Substitutions in an antibody Fv directed at a DUF6156 family protein

An arginine set in a glycine- and proline-containing loop is the most distinctive residue of the site examined here. The target is a DUF6156 family protein from Pseudacidovorax, possibly a single domain of it, and the binder is an antibody Fv. All structures and binding effects below are computed, and however plausible, none has been measured.

Target sequence: MNESAQSGLRYFSSYSGRGLPLRLVGELPPEAIAHRNTCFRASYDEAGRPLCIEKLVYGAVEMRYDYRWAADGALAGVTVSEEGEAPRELVLG

Starting Fv: VH: QVQLQQWGAGLLKPSETLSLTCGVYGESLGGSYWSWVRQPPGKRLEWIGEIFPGVPAYYHPSLKSRVTISLDMSKNQFSLNLTSVTAADTAVYFCARDPLTIAEGFDPWGQGTLVTVSS VL: DIQMTQSPSFVSASVGDRVTITCRASQGSINYAAWYQQKPGKAPKLVIYATDKLESGVPSRFSGSGSGTEFTLTISSLQPEDFATYYCQHLDGYLSFGQGTKLEIK

Modelled complex:
Amino acid sequence: MNESAQSGLRYFSSYSGRGLPLRLVGELPPEAIAHRNTCFRASYDEAGRPLCIEKLVYGAVEMRYDYRWAADGALAGVTVSEEGEAPRELVLG
Amino acid sequence: QVQLQQWGAGLLKPSETLSLTCGVYGESLGGSYWSWVRQPPGKRLEWIGEIFPGVPAYYHPSLKSRVTISLDMSKNQFSLNLTSVTAADTAVYFCARDPLTIAEGFDPWGQGTLVTVSS
Amino acid sequence: DIQMTQSPSFVSASVGDRVTITCRASQGSINYAAWYQQKPGKAPKLVIYATDKLESGVPSRFSGSGSGTEFTLTISSLQPEDFATYYCQHLDGYLSFGQGTKLEIK
């Protein structure tokens, strides 16, 4: 499935393993999305903070991170959803 | 436009604790990771660690046992404490903004603070 | 743990010359780099991000590239204000910096 870019959505080739919030790398132009088996799709709030990050494999969401932000801008929580598993809350230290 | 300004004592004796503060202007702390970097005289830049509001700080392993990075959200400031200093800790210390996308690099930087540990 | 090895350590060149600086990561991972210009007594200034993206306000004579674990900064026509030390930084792991390249203008 071709996941065309739209307003408020950005696509990336990968992410850094340096913890939360996920640091997405390799932003993809719209024309490159159709040629990839795997990518990451993200939405952001007005302050540039991620709201949702999804790993797409062959167009299907394999993993989804839902971010919640406190009024002061601190990360308040992250829910991880994996295909075939119950959603779980990540520990924020 | 985001600006960083830093302050703290620049002359220490061995075994003392280095303590620096970075004030962030034009952006709240919640929008980015915040890092400390140091540069010993004539040497390369060395990343010390980072912090993101709501998440425990993450440190370079070589310094982890002696370093603490913390935030004050109400003052929009973050700080560096490095305990048990020696002459090897003499360096210019910089704070820097580390944007959420890793691809953006560090921008901006604080003005730098020379910290000298006497013999 | 990713180490960045930068070469050359020094470049002596004339105004108008093309200068190329190389940085190599010791191992593969998410292989992206940034390049910084630092003048004496000043904080580093971001020049190139995401390996090949020009930072806002940086002259177009600066460019970056990378393939695998090797990264390159190029200045296509050296100007007097480009005299500085340049550092690469790996954008993953412990964000290691290269040892620097001092660019001297003849």
């Amino acid at each position: 499935m071709n996941e065309s870019a739209q307003s408020g959505l950005r696509y990336f080739s990968s992410y850094s393993g340096r913890g939360l919030p996920l640091r997405l790398v390799g932003e993809l132009p719209p024309e490159a999305i159709a040629h990839r088996n795997t990518c990451f799709r993200a939405s952001y709030d007005e302050a540039g903070r991620p709201l949702c990050i999804e790993k797409l494999v062959y167009g299907a969401v394999e993993m989804r991170y839902d971010y919640r932000w406190a009024a002061d801008g601190a990360l308040a929580g992250v829910t991880v959803s994996e295909e075939g598993e119950a959603p779980r809350e990540l520990v924020l230290g | 436009q985001v600006q960083l300004q830093q302050w703290g004592a620049g002359l220490l004796k061995p075994s003392e604790t280095l303590s620096l503060t970075c004030g962030v202007y034009g952006e709240s702390l919640g929008g980015s990771y915040w890092s400390w970097v140091r540069q010993p005289p004539g040497k390369r830049l060395e990343w010390i660690g980072e912090i993101f509001p709501g998440v425990p700080a993450y440190y370079h392993p070589s310094l982890k046992s002696r370093v603490t990075i913390s935030l004050d959200m109400s003052k929009n400031q973050f700080s560096l404490n490095l305990t048990s200093v020696t002459a090897a800790d003499t360096a210019v210390y910089f704070c820097a903004r580390d944007p959420l996308t890793i691809a953006e690099g560090f921008d901006p930087w604080g003005q730098g603070t020379l910290v000298t540990v006497s013999s | 743990d990713i180490q960045m090895t930068q070469s050359p350590s020094f470049v002596s060149a004339s105004v108008g010359d093309r200068v190329t600086i190389t940085c190599r990561a010791s191992q593969g991972s998410i292989n992206y780099a940034a390049w910084y210009q630092q003048k004496p007594g000043k904080a580093p200034k971001l020049v190139i991000y995401a390996t090949d993206k020009l930072e806002s306000g940086v002259p177009s004579r600066f460019s970056g590239s990378g393939s695998g674990t090797e990264f390159t900064l190029t200045i296509s026509s050296l100007q007097p204000e480009d005299f500085a030390t340049y550092y690469c930084q790996h954008l993953d792991g412990y964000l290691s910096f290269g040892q620097g390249t001092k660019l001297e203008i003849k």

Heavy- and light-chain residues carry the prefixes H: and L:, and target residues carry none. Numbering is sequential along each chain and follows no antibody scheme. In the starting model that arginine, R23, forms salt bridges with H:E50 and H:D98. CDR-H2 lies against W69, A74 and L75, while the light chain reaches S16, R18, V25 and G26. Each mutant is built on and compared with the baseline, the best design so far.

Mutant 1 combines H:Y33→D in CDR-H1 with H:P56→I in CDR-H2. The tyrosine hydrogen-bonds to the backbone of L20 and P21 and rests against P21 and R23, while the proline touches G93. The variant's predicted affinity for the target decreases sharply. No reliable complex emerges. Aspartate has neither the reach nor the flat face of tyrosine, which may explain the loss, but the two substitutions cannot be separated.

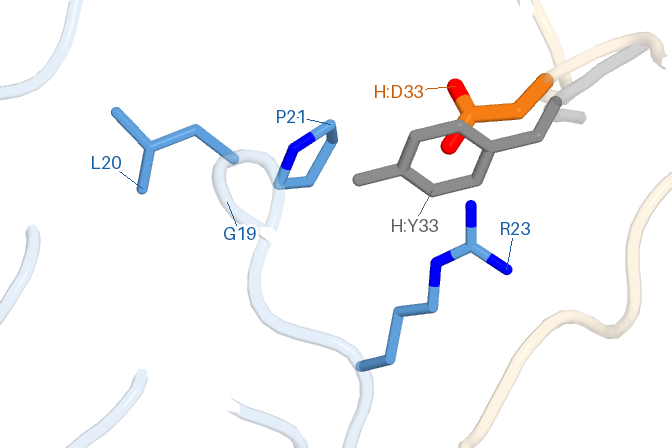
H:Y33→D laid onto the baseline pose near G19, L20, P21 and R23, with the old side chain gray, the new one orange and target residues blue. Only one of the repeated predictions is pictured each time, with dashes for its possible hydrogen bonds; the description keeps to bonds found in a majority of the models.

Mutant 2 pairs H:P56→K with H:Y58→D, both in CDR-H2. The proline sits against G93, and the tyrosine only grazes R18. As far as predicted binding goes, the pair is beneficial, and it becomes the baseline. H:K56 makes a backbone-to-backbone hydrogen bond with L92, and H:D58 forms a salt bridge with R18. Removing proline frees a backbone NH, and aspartate complements the arginine's charge, so either substitution could be responsible.

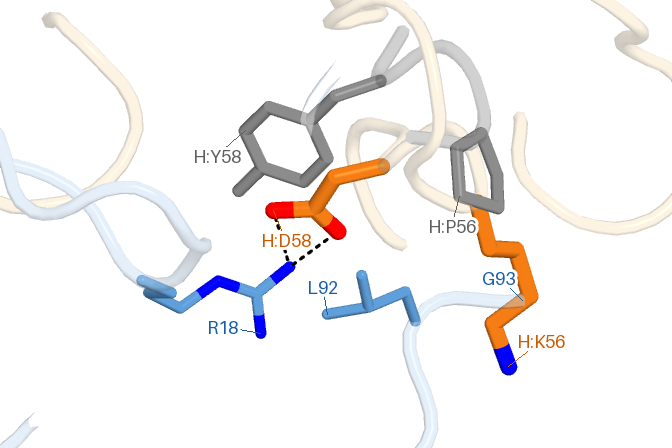
H:P56→K and H:Y58→D with R18, L92 and G93.

Mutant 3 carries H:E50→R in CDR-H2, where the glutamate forms a salt bridge with R23. Predicted binding goes down steeply with this substitution. The model cannot place the Fv with confidence. Reversing the charge removes the bridge and probably sets a long cationic side chain against R23, with R18 also nearby.

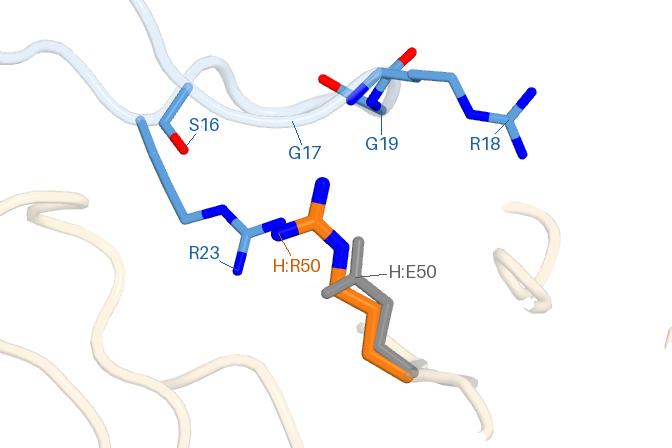
H:E50→R superimposed on the baseline pose, with S16, G17, R18, G19 and R23.

Mutant 4 combines H:G30→R in CDR-H1 with H:L100→W in CDR-H3. The glycine is at the fringe of D72 and G73, and the leucine packs against P21, P50 and W69. The variant's computed affinity decreases greatly. Its binding mode is uncertain, so no new contacts can be assigned. Tryptophan may be too large for the space leucine fills, although the arginine could also be the cause.

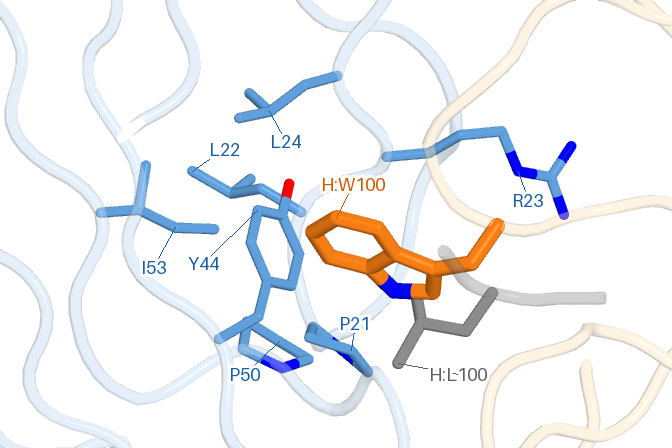
H:L100→W with P21, L22, R23, L24, Y44, P50 and I53.

Mutant 5 introduces H:V55→Y in CDR-H2 and L:Y32→L in CDR-L1. The valine contacts L75, and the tyrosine covers V25 and G26. For modelled binding, the combination is detrimental. H:Y55 lies against G19, L20 and L92 instead of L75, and L:L32 retains V25 but not G26. The backbone bond between H:K56 and L92 also disappears. The larger ring may displace CDR-H2, but the reduced light-chain coverage is an equally possible cause.

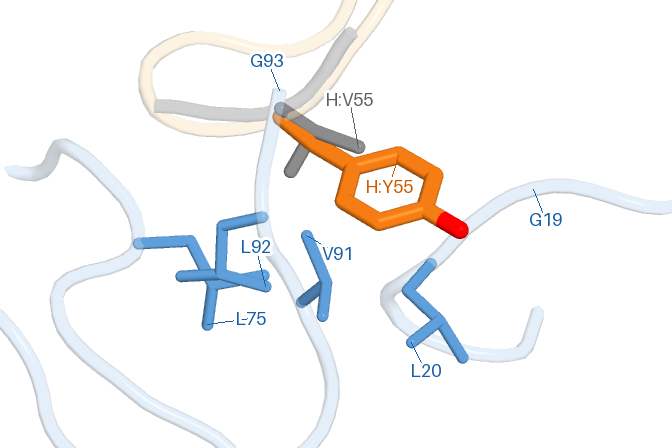
H:V55→Y with G19, L20, L75, V91, L92 and G93.

Mutant 6 carries H:L100→K alone, replacing the leucine that nestles among P21, P50 and W69. Here predicted binding drops substantially. No dependable pose is found. Lysine would bring a charge onto a nonpolar patch next to R23, which is probably costly. Together with mutant 4, this is consistent with a preference for a medium-sized hydrophobic side chain.

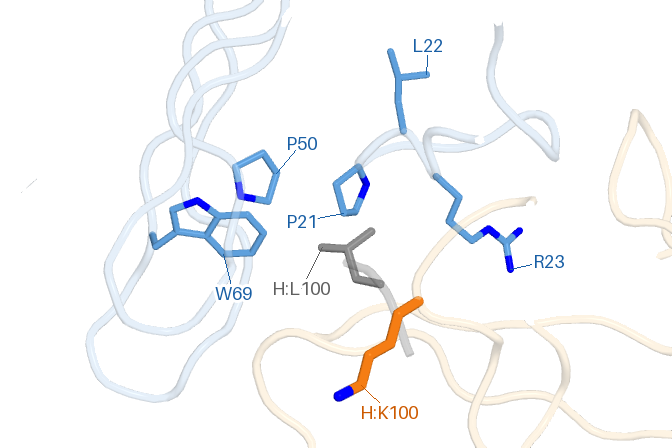
H:L100→K placed on the baseline pose, with P21, L22, R23, P50 and W69.

Mutant 7 carries L:A33→V in CDR-L1, at a position with no persistent target contact. The variant's predicted affinity increases, and the valine is carried forward. It does not engage the target either, but H:L100 now also packs against R23, and H:E104 against V25. The local contacts do not explain the gain. One possibility is that valine fills space within the Fv and adjusts the neighbouring CDR-H3.

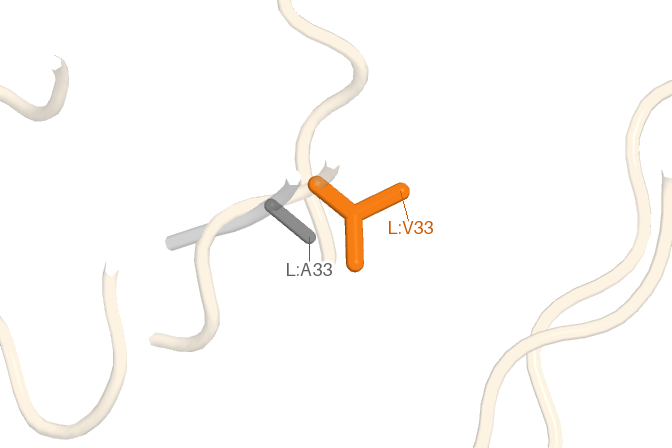
L:A33→V, with no target residue close enough to be drawn.

Mutant 8 carries H:A103→E in CDR-H3, where the alanine has no consistent contact with the target. In terms of computed binding, the substitution is detrimental. The glutamate forms a salt bridge with R10 but also approaches the like-charged E27, and the pose shifts. H:I102 and L:N31 pick up V25, whereas H:L100 loses R23 and P50, and H:V55 loses L92. The new bridge apparently does not repay the repulsion and the disturbed packing.

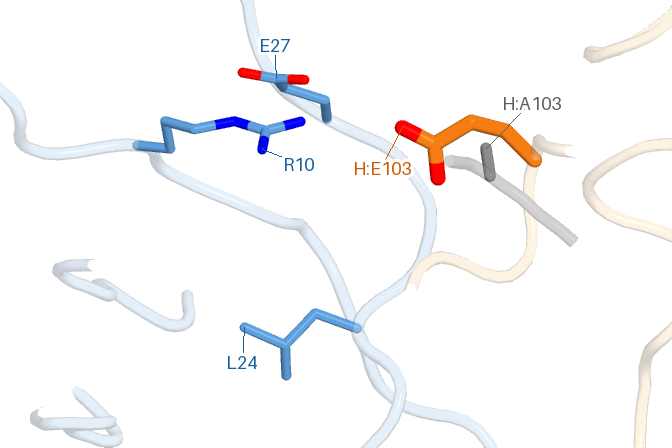
H:A103→E with R10, L24 and E27.

Mutant 9 carries L:Y94→F in CDR-L3. The tyrosine both hydrogen-bonds to R18 and packs against it. With phenylalanine, predicted binding goes down. The ring no longer holds a steady contact, and the packing of H:L100 on R23 and of H:E104 on V25 is lost. H:K56 gains contact with G93, and the L:L91 backbone bonds to S16. Because the two side chains differ only by a hydroxyl, that group probably keeps the ring against R18.

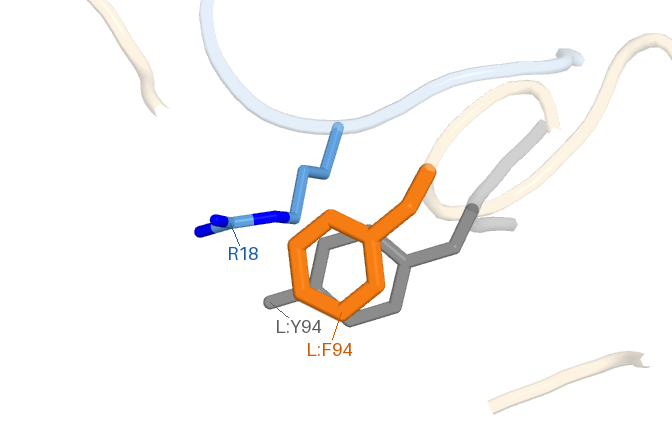
L:Y94→F with R18.

Mutant 10 carries H:E50→W, again replacing the glutamate paired with R23. The variant's modelled affinity decreases by a wide margin. Tryptophan only brushes R23. The L:L91 backbone gains a bond to S16, but H:G31 loses its backbone bond to G73 and H:V55 leaves L92. Since a neutral and a positive replacement both fare poorly, loss of the carboxylate is a likely common cause, though both are also bulkier than glutamate.

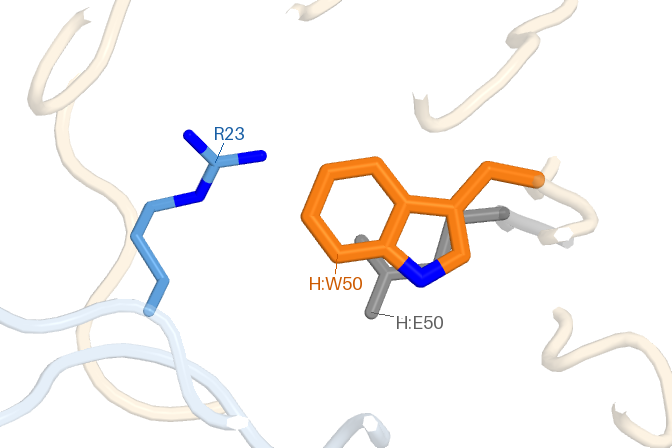
H:E50→W with R23.

Mutant 11 carries L:Y32→D. In the current baseline this tyrosine hydrogen-bonds to S13 and lies over V25 and G26. As far as expected binding goes, the substitution is detrimental. Aspartate bonds to the G26 backbone, and L:N31 takes up contacts with S13 and V25. H:K56 gains G93, but H:V55 loses L92 and H:E104 loses V25. The ring's broad coverage seems hard to replace with a smaller side chain, a reading that also fits mutant 5.

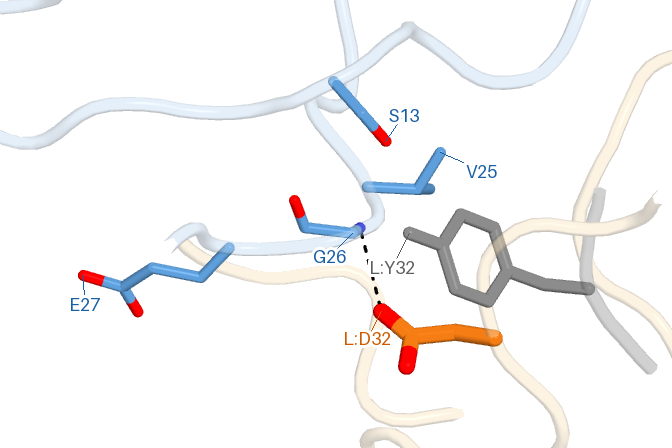
L:Y32→D with S13, V25, G26 and E27.

Mutant 12 carries H:F52→G in CDR-H2, where the phenyl ring packs against P21, W69 and L75. Without the ring, computed binding falls heavily. The Fv has no well-defined position on the target. Glycine probably leaves this hydrophobic cluster unfilled, and it may also loosen the loop.

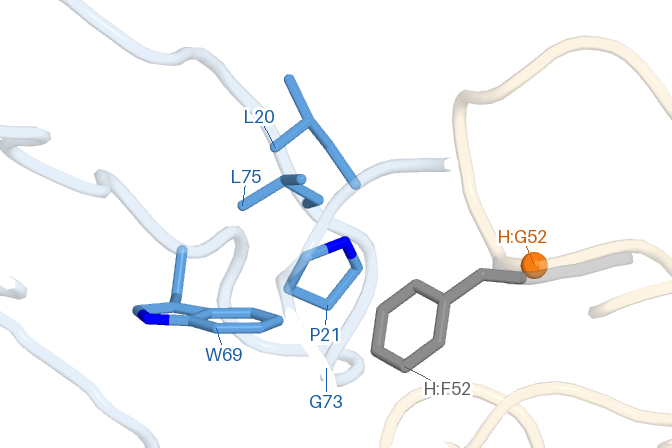
H:F52→G overlaid on the baseline pose, with L20, P21, W69, G73 and L75.

Mutant 13 carries H:D98→Q in CDR-H3, where the aspartate forms a salt bridge with R23. The variant's predicted affinity increases, and it becomes the baseline. Glutamine hydrogen-bonds to R23 and also packs against it. H:Y33 adds a bond to the G19 backbone, H:K56 contacts G93 and L:N31 contacts S14, while the backbone bond between H:G31 and G73 is lost. With H:E50 still supplying a countercharge, a longer neutral side chain may fit the arginine better than another acid.

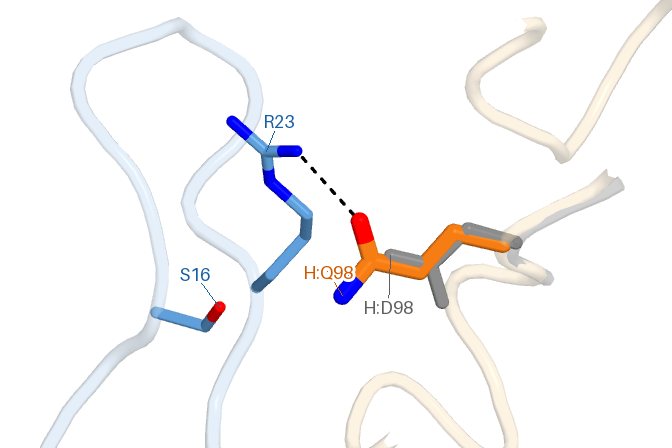
H:D98→Q with S16 and R23.

Mutant 14 carries H:Y33→R. The tyrosine now bonds to the backbone of G19, L20 and P21 while packing against P21 and R23. For predicted binding, the substitution is strongly detrimental. The model settles on no trustworthy arrangement. Arginine can donate hydrogen bonds, but it lacks the rigid aromatic ring and would place a positive charge beside R23. As in mutant 1, the loss of tyrosine's particular fit is a plausible cause.

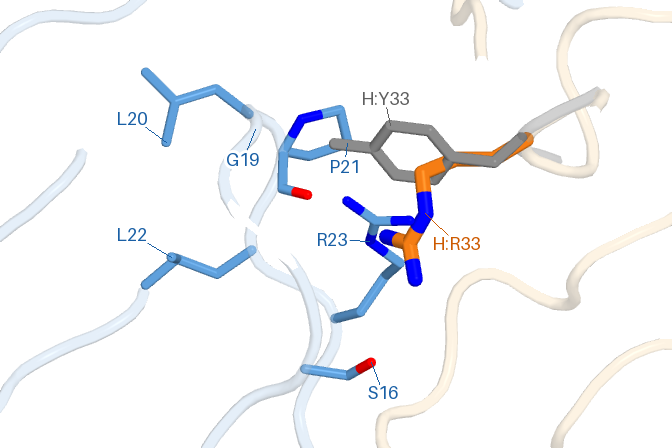
H:Y33→R mapped onto the baseline pose, with S16, G19, L20, P21, L22 and R23.

Mutant 15 combines H:G30→D with H:Y33→F. The glycine skims D72 and G73, and the tyrosine holds the loop from G19 to R23 as just described. With this pair, modelled binding goes down sharply. H:D30 forms a salt bridge with R49 and touches G73, while H:F33 packs against L20, P21 and R23 without the backbone bonds. The pose shifts, separating H:M73 from D72, H:L100 from P50 and L:N31 from S14. The missing hydroxyl is a likely contributor, but the loss of glycine at H:30 may matter too.

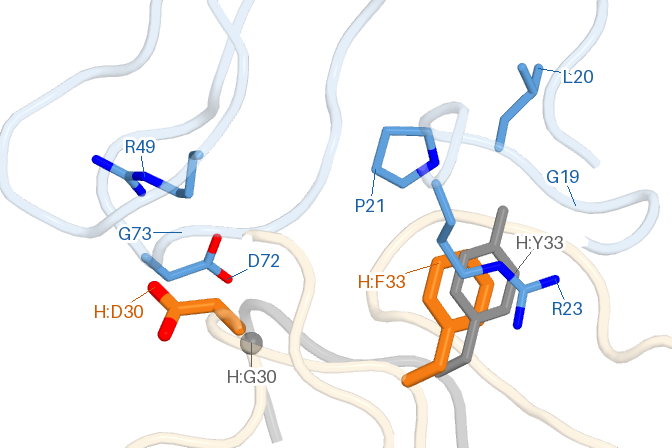
H:G30→D and H:Y33→F with G19, L20, P21, R23, R49, D72 and G73.

The best design overall is mutant 13, which carries H:P56→K, H:Y58→D, H:D98→Q and L:A33→V. It is predicted to bind far better than the starting Fv, and its interface is modelled with confidence.

Final Fv: VH: QVQLQQWGAGLLKPSETLSLTCGVYGESLGGSYWSWVRQPPGKRLEWIGEIFPGVKADYHPSLKSRVTISLDMSKNQFSLNLTSVTAADTAVYFCARQPLTIAEGFDPWGQGTLVTVSS VL: DIQMTQSPSFVSASVGDRVTITCRASQGSINYVAWYQQKPGKAPKLVIYATDKLESGVPSRFSGSGSGTEFTLTISSLQPEDFATYYCQHLDGYLSFGQGTKLEIK

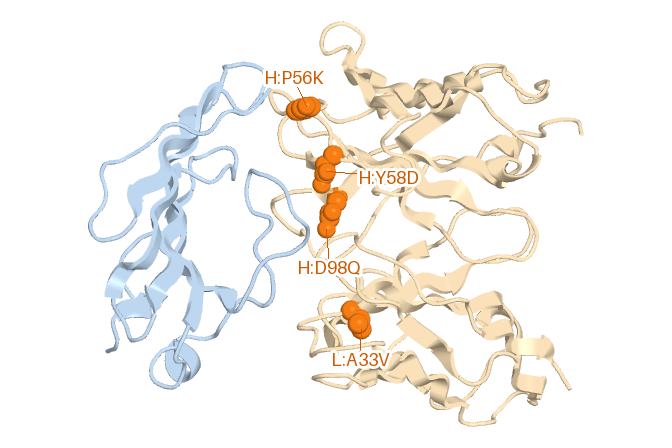
The final complex, with the target pale blue, the binder pale orange and the side chains that differ from the start as orange spheres.

The predictions favor a binder that surrounds R23 with an acid at H:50, a neutral glutamine at H:98 and a tyrosine at H:33, whose hydroxyl reaches the backbone from G19 to P21. The nonpolar surface of P21, P50, W69 and L75 appears to want an aromatic ring at H:52 and a leucine-sized side chain at H:100. R18 is well served by tyrosine at L:94, and V25 and G26 by tyrosine at L:32. Aspartate at H:58 and a free backbone NH at H:56 are supported only as a pair, while valine at L:33 seems to help indirectly.

The models disfavor positive charge near R23, an acid at H:103 beside E27, and the removal of contacting rings or tyrosine hydroxyls. Added bulk at H:55 or H:100 is suspect, though neither is tested alone. New salt bridges that come with a shifted pose bring no net predicted gain in this series.